Q: What surface does this minibinder cover on its target, a glutaredoxin from Gammaproteobacteria?

The target sequence is MPKIEIYTKSYCPYCKAAKQTLNSMGLSYREIEVSTSQALFNEMVNRSQRKTVPQIFVGDVHIGGYDDLVIAIKNGQFKKALAH

The starting binder is SSLHGFSEAELASDLLQMLADPDAEIAVDQMVRFVGERAFLRIVRRLPPDRRREAERLFRRWLRKKAAQ

Predicted complex (target, then binder):
Amino acid sequence: MPKIEIYTKSYCPYCKAAKQTLNSMGLSYREIEVSTSQALFNEMVNRSQRKTVPQIFVGDVHIGGYDDLVIAIKNGQFKKALAH
Amino acid sequence: SSLHGFSEAELASDLLQMLADPDAEIAVDQMVRFVGERAFLRIVRRLPPDRRREAERLFRRWLRKKAAQ
């Protein structure tokens, strides 16, 4: 099964909503909390080319933030990424 | 619901931490968009007074930026 990773800040409401969505689908993910680590924040920026949380990945596939996750679930691209 | 299944107390704790973030202005924008303006102000009332004043200051700045669009 592909590895879901989500870059978060613990107090970010959209991060909490993204985790709610993944949990409701019965999916496991690795949470990478960046608020106290510049190294992890830089990793997120380098990998996603974005400076905001959340950022969701399935393996090497960049899904994006919360709005992107919702769209990808609705249009089947998230399931396609999981099947990779 | 505008709170997405989270309690006002829980979101107030999150907002308190957001105010300590170097990017508090961006974080406040995210919270206001997440819960809406009315719910945001209810959440702000749960904060300690000095944090409430800071959150209100950032919210007024956010409103001015929104109005300038």

A: It covers a patch of loops and helices where the target's Tyr11, Pro13 and Tyr14 offer rings to pack against, flanked by the positive charges of Lys9 and Lys16. Every structure and binding outcome here is predicted from a modelled interface, not measured.

Q: Are Ser2 to Asn and Phe6 to Met, together, expected to increase the binder's affinity?

A: Yes, an increase is expected, making this the best design so far. Binder loop position 6 trades the target's Gln20 for Pro13 and keeps Lys16, perhaps because flexible methionine fits where a rigid ring cannot. Position 2 has no stable contact either way, but neither substitution is tried alone.

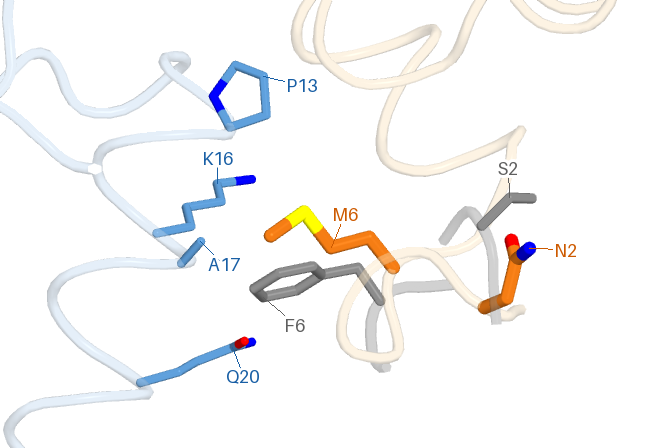
Phe6 to Met and Ser2 to Asn, with old side chains gray, new ones orange, and target Pro13, Lys16, Ala17 and Gln20 blue. Each close-up shows one of several predicted models, with close polar atoms joined by dashes; the text counts only contacts that most of the models share.

Q: So if I add Glu10 to Asp to that design, does binding go down?

A: Yes, predicted binding drops sharply. Glu10, in the binder's first helix, forms a salt bridge with target Lys16. Aspartate keeps the charge but loses the contact, probably because it is one carbon shorter.

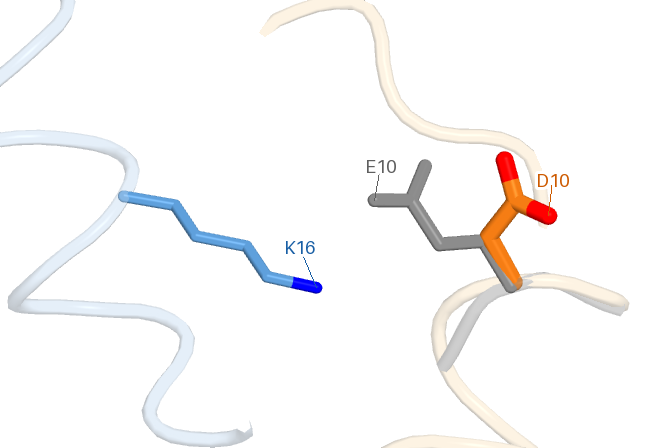
Glu10 to Asp, with target Lys16.

Q: Is His4 to Glu something I'd regret ordering?

A: Probably; predicted binding gets much worse. The binder's loop histidine rests against target Ala17 and makes a backbone hydrogen bond to Gln20. Glutamate keeps neither.

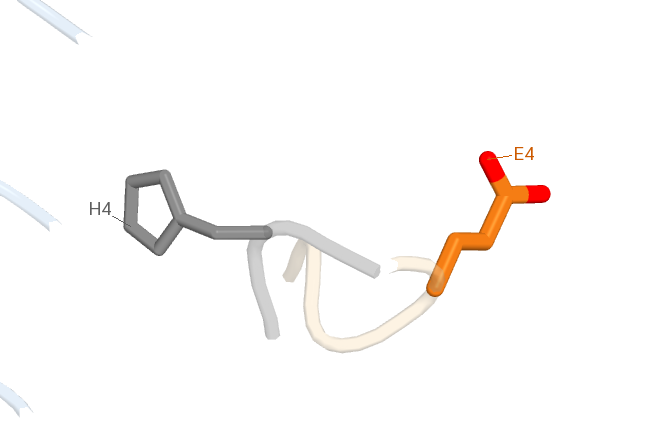
His4 to Glu, with the old binder laid onto the new pose and no target residue close enough to draw.

Q: Should Asp23 to Met with Arg33 to Met raise affinity?

A: No; a large decrease is expected. The binder's loop Asp23 only grazes target Lys9 and Phe41, and methionine loses even that, while position 33 in the second helix still skims target Tyr14. Binder Gln30 also loses its hydrogen bond to the backbone of target Val53. Either substitution could be responsible.

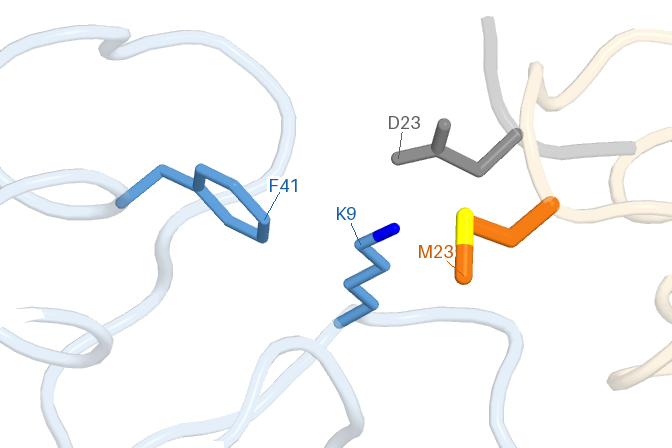
Asp23 to Met, with target Lys9 and Phe41.

Q: If I introduce Val44 to Ala, does binding go down?

A: No, it is predicted to go up, and Ala44 joins the best design so far. Neither side chain at this third-helix position makes lasting contact with the target, so the contacts don't explain the gain.

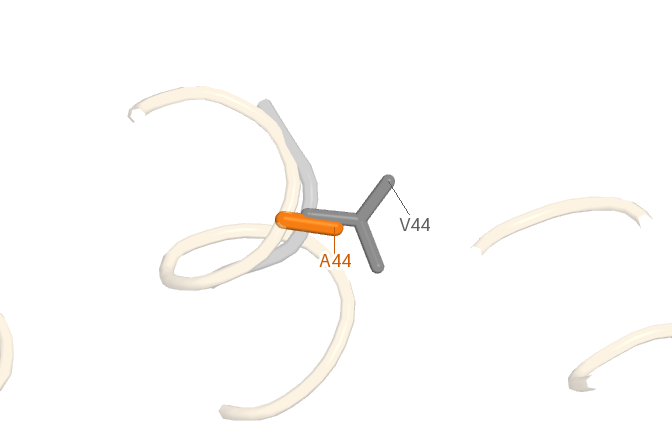
Val44 to Ala, with no target residue close enough to draw.

Q: Would I regret ordering Glu10 to His?

A: Probably; modelled binding is far weaker. Histidine has no negative charge to pair with target Lys16, and the salt bridge disappears. Binder His4 also lets go of target Ala17 and Gln20.

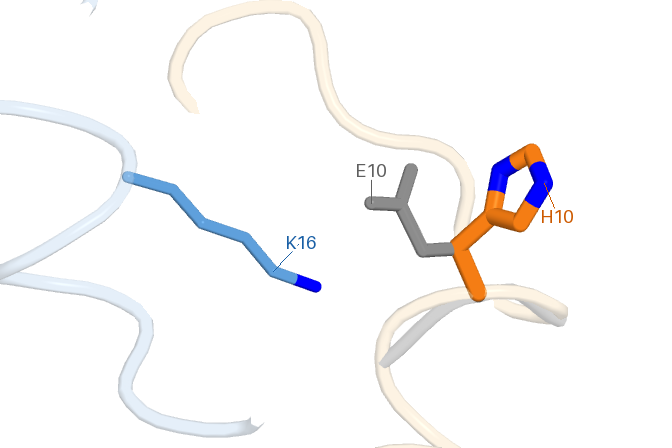
Glu10 to His, with target Lys16.

Q: Is Leu11 to Ile expected to increase affinity?

A: No; a steep fall is expected. Leu11, in the binder's first helix, brushes target Pro13. Isoleucine loses that touch, and binder His4 leaves target Ala17. Branching nearer the backbone may suit this helix less well, though such light contact explains little.

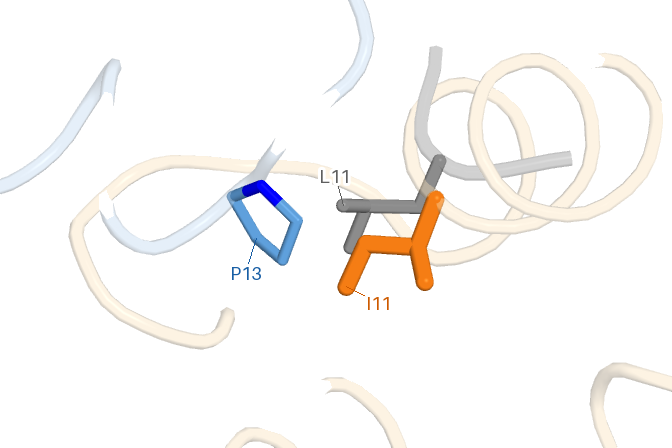
Leu11 to Ile, with target Pro13.

Q: And with Glu10 to Arg, does binding drop?

A: Yes, a large drop is predicted. The salt bridge gives way to a glancing contact with target Lys16, whose like charge probably repels arginine. Binder His4 again loses target Ala17 and Gln20.

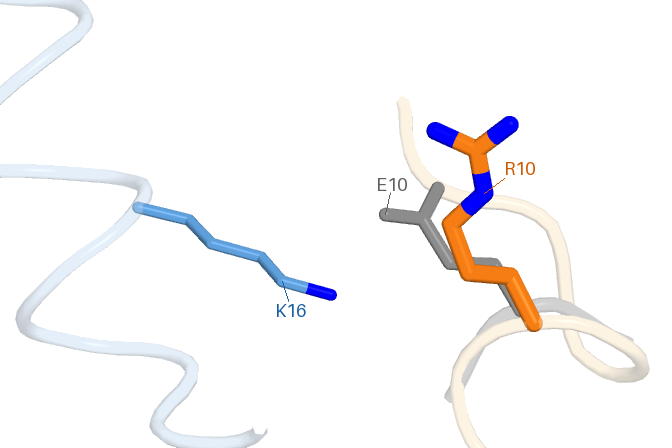
Glu10 to Arg, with target Lys16.

Q: Is Met6 to Ser a substitution I'd regret?

A: Probably; computed binding gets much worse. Serine seems too small to replace methionine against target Pro13 and Lys16. Binder Glu10 also loses its salt bridge and His4 its contact with target Ala17, suggesting that Met6 steadies its neighbours.

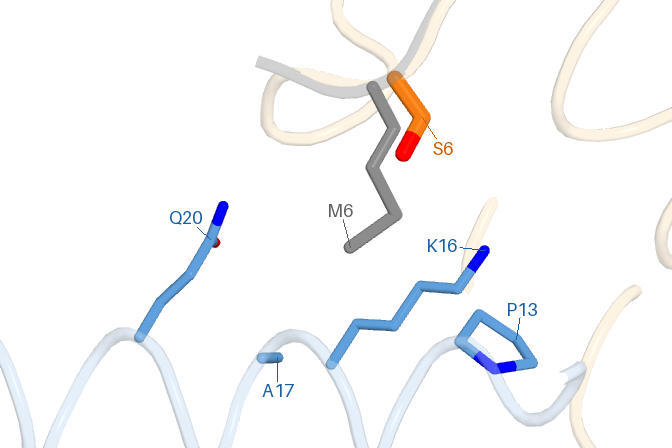
Met6 to Ser, with target Pro13, Lys16, Ala17 and Gln20.

Q: Are Met18 to Arg and Ile26 to Val expected to improve affinity?

A: No; a large decrease is expected, and this candidate cannot be placed reliably on the target. Beforehand, the binder's first-helix Met18 lies against target Tyr11 and Pro13, while its second-helix Ile26 just reaches target Thr52. Putting a charge against those rings may be costly, but the two effects can't be separated.

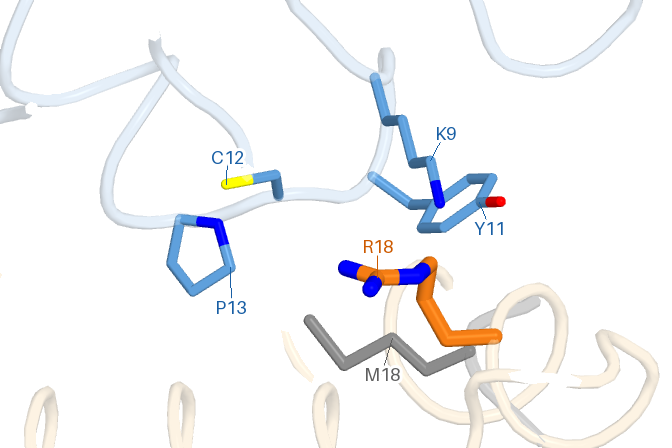
Met18 to Arg, laid onto the earlier design's pose, with target Lys9, Tyr11, Cys12 and Pro13.

Q: If I combine Gln17 to Arg with Met18 to Leu, does binding go down?

A: Yes, it falls heavily in the prediction. In the binder's first helix, Arg17 keeps target Tyr11 and adds a hydrogen bond to Ser10. Leu18 keeps target Tyr11 but loses Pro13, and binder His4 leaves target Ala17. The lost packing may outweigh the new bond, though neither substitution is isolated.

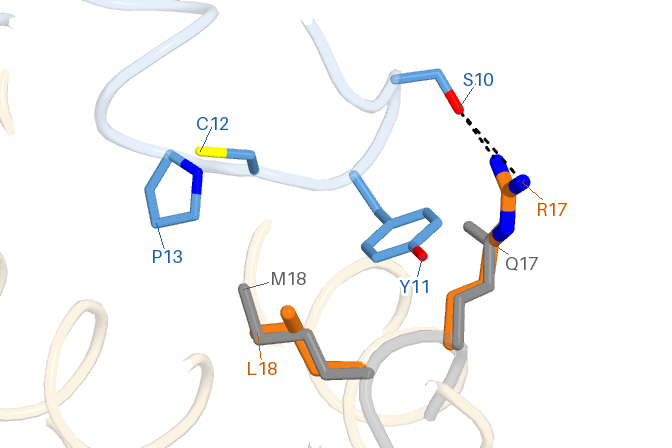
Gln17 to Arg and Met18 to Leu, with target Ser10, Tyr11, Cys12 and Pro13.

Q: Would I regret Asp21 to Leu, binding-wise?

A: Probably; predicted binding is far worse, with no dependable bound arrangement. The binder's loop Asp21 forms a salt bridge with target Lys9, and both packs against and hydrogen-bonds to target Tyr11. Leucine has a similar shape, but its side chain can make neither polar interaction.

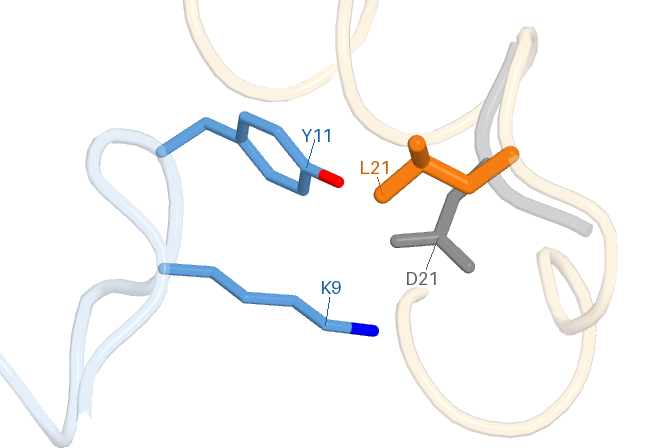
Asp21 to Leu, laid onto the earlier design's pose, with target Lys9 and Tyr11.

Q: Is Glu10 to Lys expected to raise affinity?

A: No; a large loss is expected. Lysine gives up the bridge to target Lys16 and merely grazes Ser10. Binder His4 loses target Ala17 and Gln20, and binder Phe34 also leaves Ala17. Alongside aspartate, histidine and arginine, this suggests the position needs both negative charge and reach.

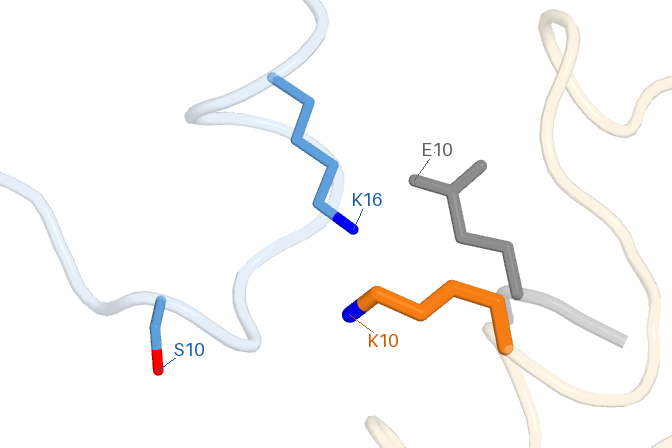
Glu10 to Lys, with target Ser10 and Lys16.

Q: So if I introduce Ala27 to Met, does binding go down?

A: No, predicted binding goes up, and this becomes the best design so far. Alanine, in the binder's second helix, makes no stable contact, whereas methionine reaches target Lys9, Tyr11 and Cys12. Its long nonpolar chain plausibly fills unused space. Binder Leu11 also settles against target Pro13.

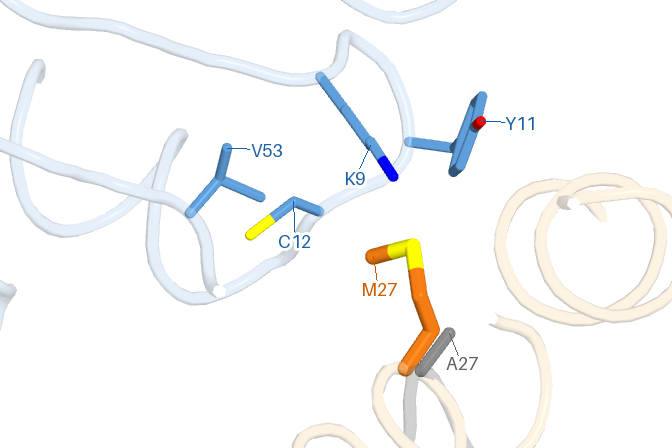
Ala27 to Met, with target Lys9, Tyr11, Cys12 and Val53.

Q: Is Phe34 to Tyr something I'd regret ordering?

A: Probably; modelled binding gets worse. Either ring, on the binder's second helix, meets target Pro13 and Tyr14. However, binder His4 loses target Ala17 and its backbone bond to Gln20, and binder Met6 leaves target Pro13. Accommodating the extra hydroxyl may shift that loop.

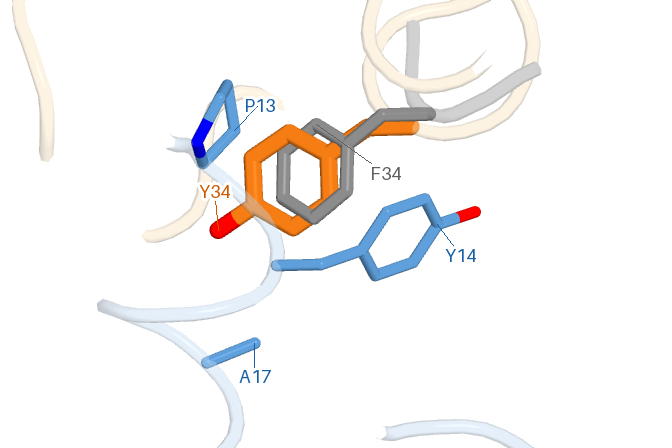
Phe34 to Tyr, with target Pro13, Tyr14 and Ala17.

Q: Should Ile26 to Arg increase affinity?

A: No; a decrease is expected. Arginine lies against target Thr52, which isoleucine hardly reaches, but binder His4 and Met6 lose target Ala17 and Pro13 respectively. The local gain apparently doesn't cover those losses.

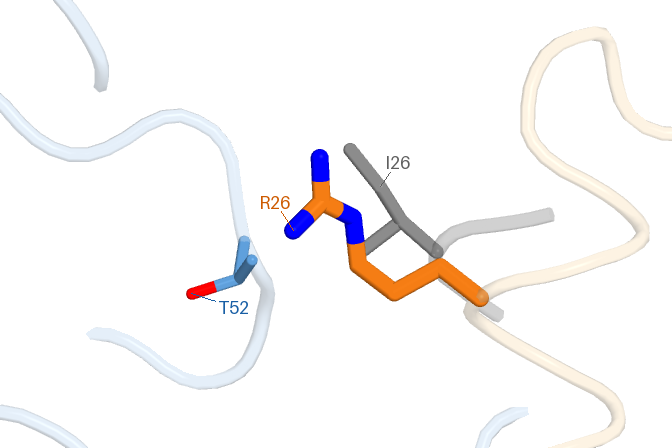
Ile26 to Arg, with target Thr52.

Q: With Gln17 to His, does binding fall?

A: No, it is predicted to hold about steady. Both side chains rest against target Tyr11, so the ring seems to add little. The best design so far keeps Gln17.

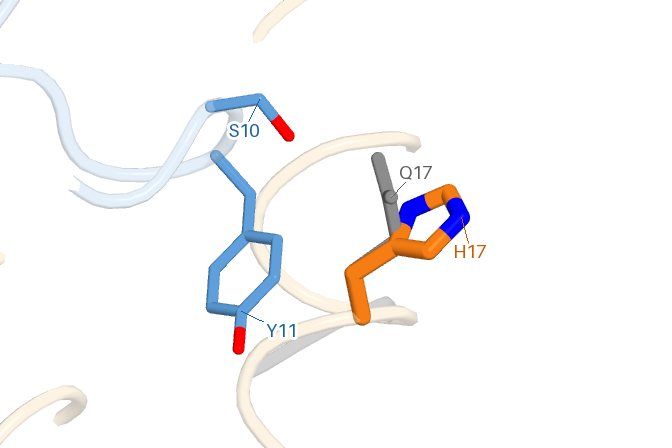
Gln17 to His, with target Ser10 and Tyr11.

Q: Would I regret ordering Asp23 to Leu?

A: Probably; computed binding is much weaker, and the binder's placement becomes uncertain. In the best design so far, Asp23 forms a salt bridge with target Lys51, which uncharged leucine cannot supply. The earlier candidate carrying methionine here also fits a preference for an acid.

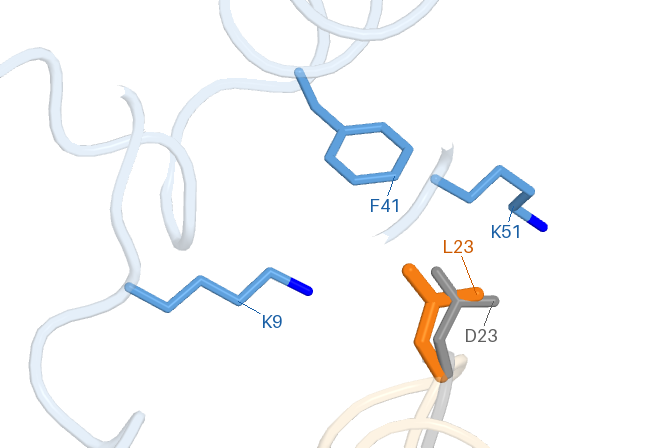
Asp23 to Leu, laid onto the earlier design's pose, with target Lys9, Phe41 and Lys51.

Q: Are His4 to Met and Asp21 to Met expected to increase affinity?

A: No; a large decrease is expected. Binder Met4 keeps target Ala17 and the backbone bond to Gln20, with packing replacing a second hydrogen bond. Binder Met21 loses the bridge to target Lys9 and scarcely meets Tyr11. Binder Asp23 and Arg33 gain bridges to target Lys9 and Asp67 respectively, but binder Leu11 and Met27 lose target Pro13 and Lys9. Removing Asp21 is a plausible cause, given the leucine result, though either substitution may contribute.

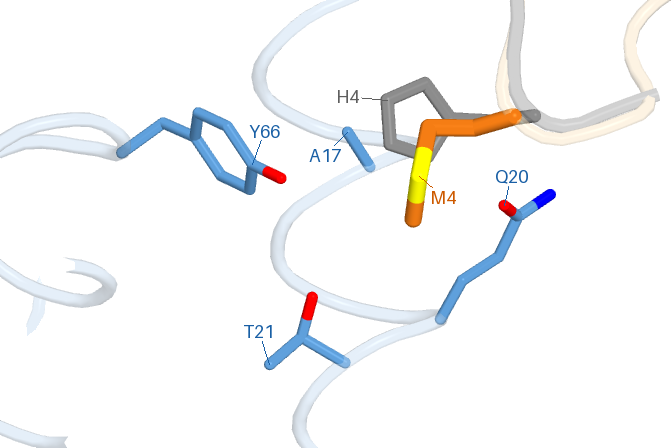
His4 to Met, with target Ala17, Gln20, Thr21 and Tyr66.

Q: Which candidate is best overall?

A: The one carrying Ser2 to Asn, Phe6 to Met, Ala27 to Met and Val44 to Ala. It is predicted to bind far better than the start, with a confidently modelled interface.

Its sequence is SNLHGMSEAELASDLLQMLADPDAEIMVDQMVRFVGERAFLRIARRLPPDRRREAERLFRRWLRKKAAQ

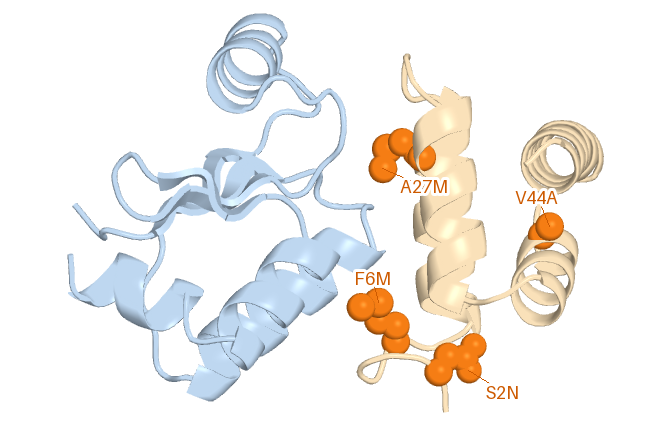
The whole final complex, with the target pale blue, the binder pale orange and side chains that differ from the start as orange spheres.

Q: What does this target want from a binder?

A: The predictions favor a nonpolar centre bordered by acids. The binder's Met6, Leu11, Met18, Met31 and Phe34 gather around target Pro13, while its long Met27 reaches target Lys9, Tyr11 and Cys12. Binder Glu10 and Asp14 pair with target Lys16, Asp21 with target Lys9, and Asp23 with target Lys51. Binder His4 and Gln30 add hydrogen bonds to target Gln20 and Val53. Binder position 17 accepts glutamine or histidine, and away from the interface alanine is preferred to valine at 44.

They disfavor shortening the binder's Glu10, removing the negative charge at 10, 21 or 23, and placing glutamate at 4, serine at 6 or arginine at 26. Even close substitutes, such as isoleucine at 11 or tyrosine at 34, lower predicted binding, and a new contact may not pay when existing packing is lost with it.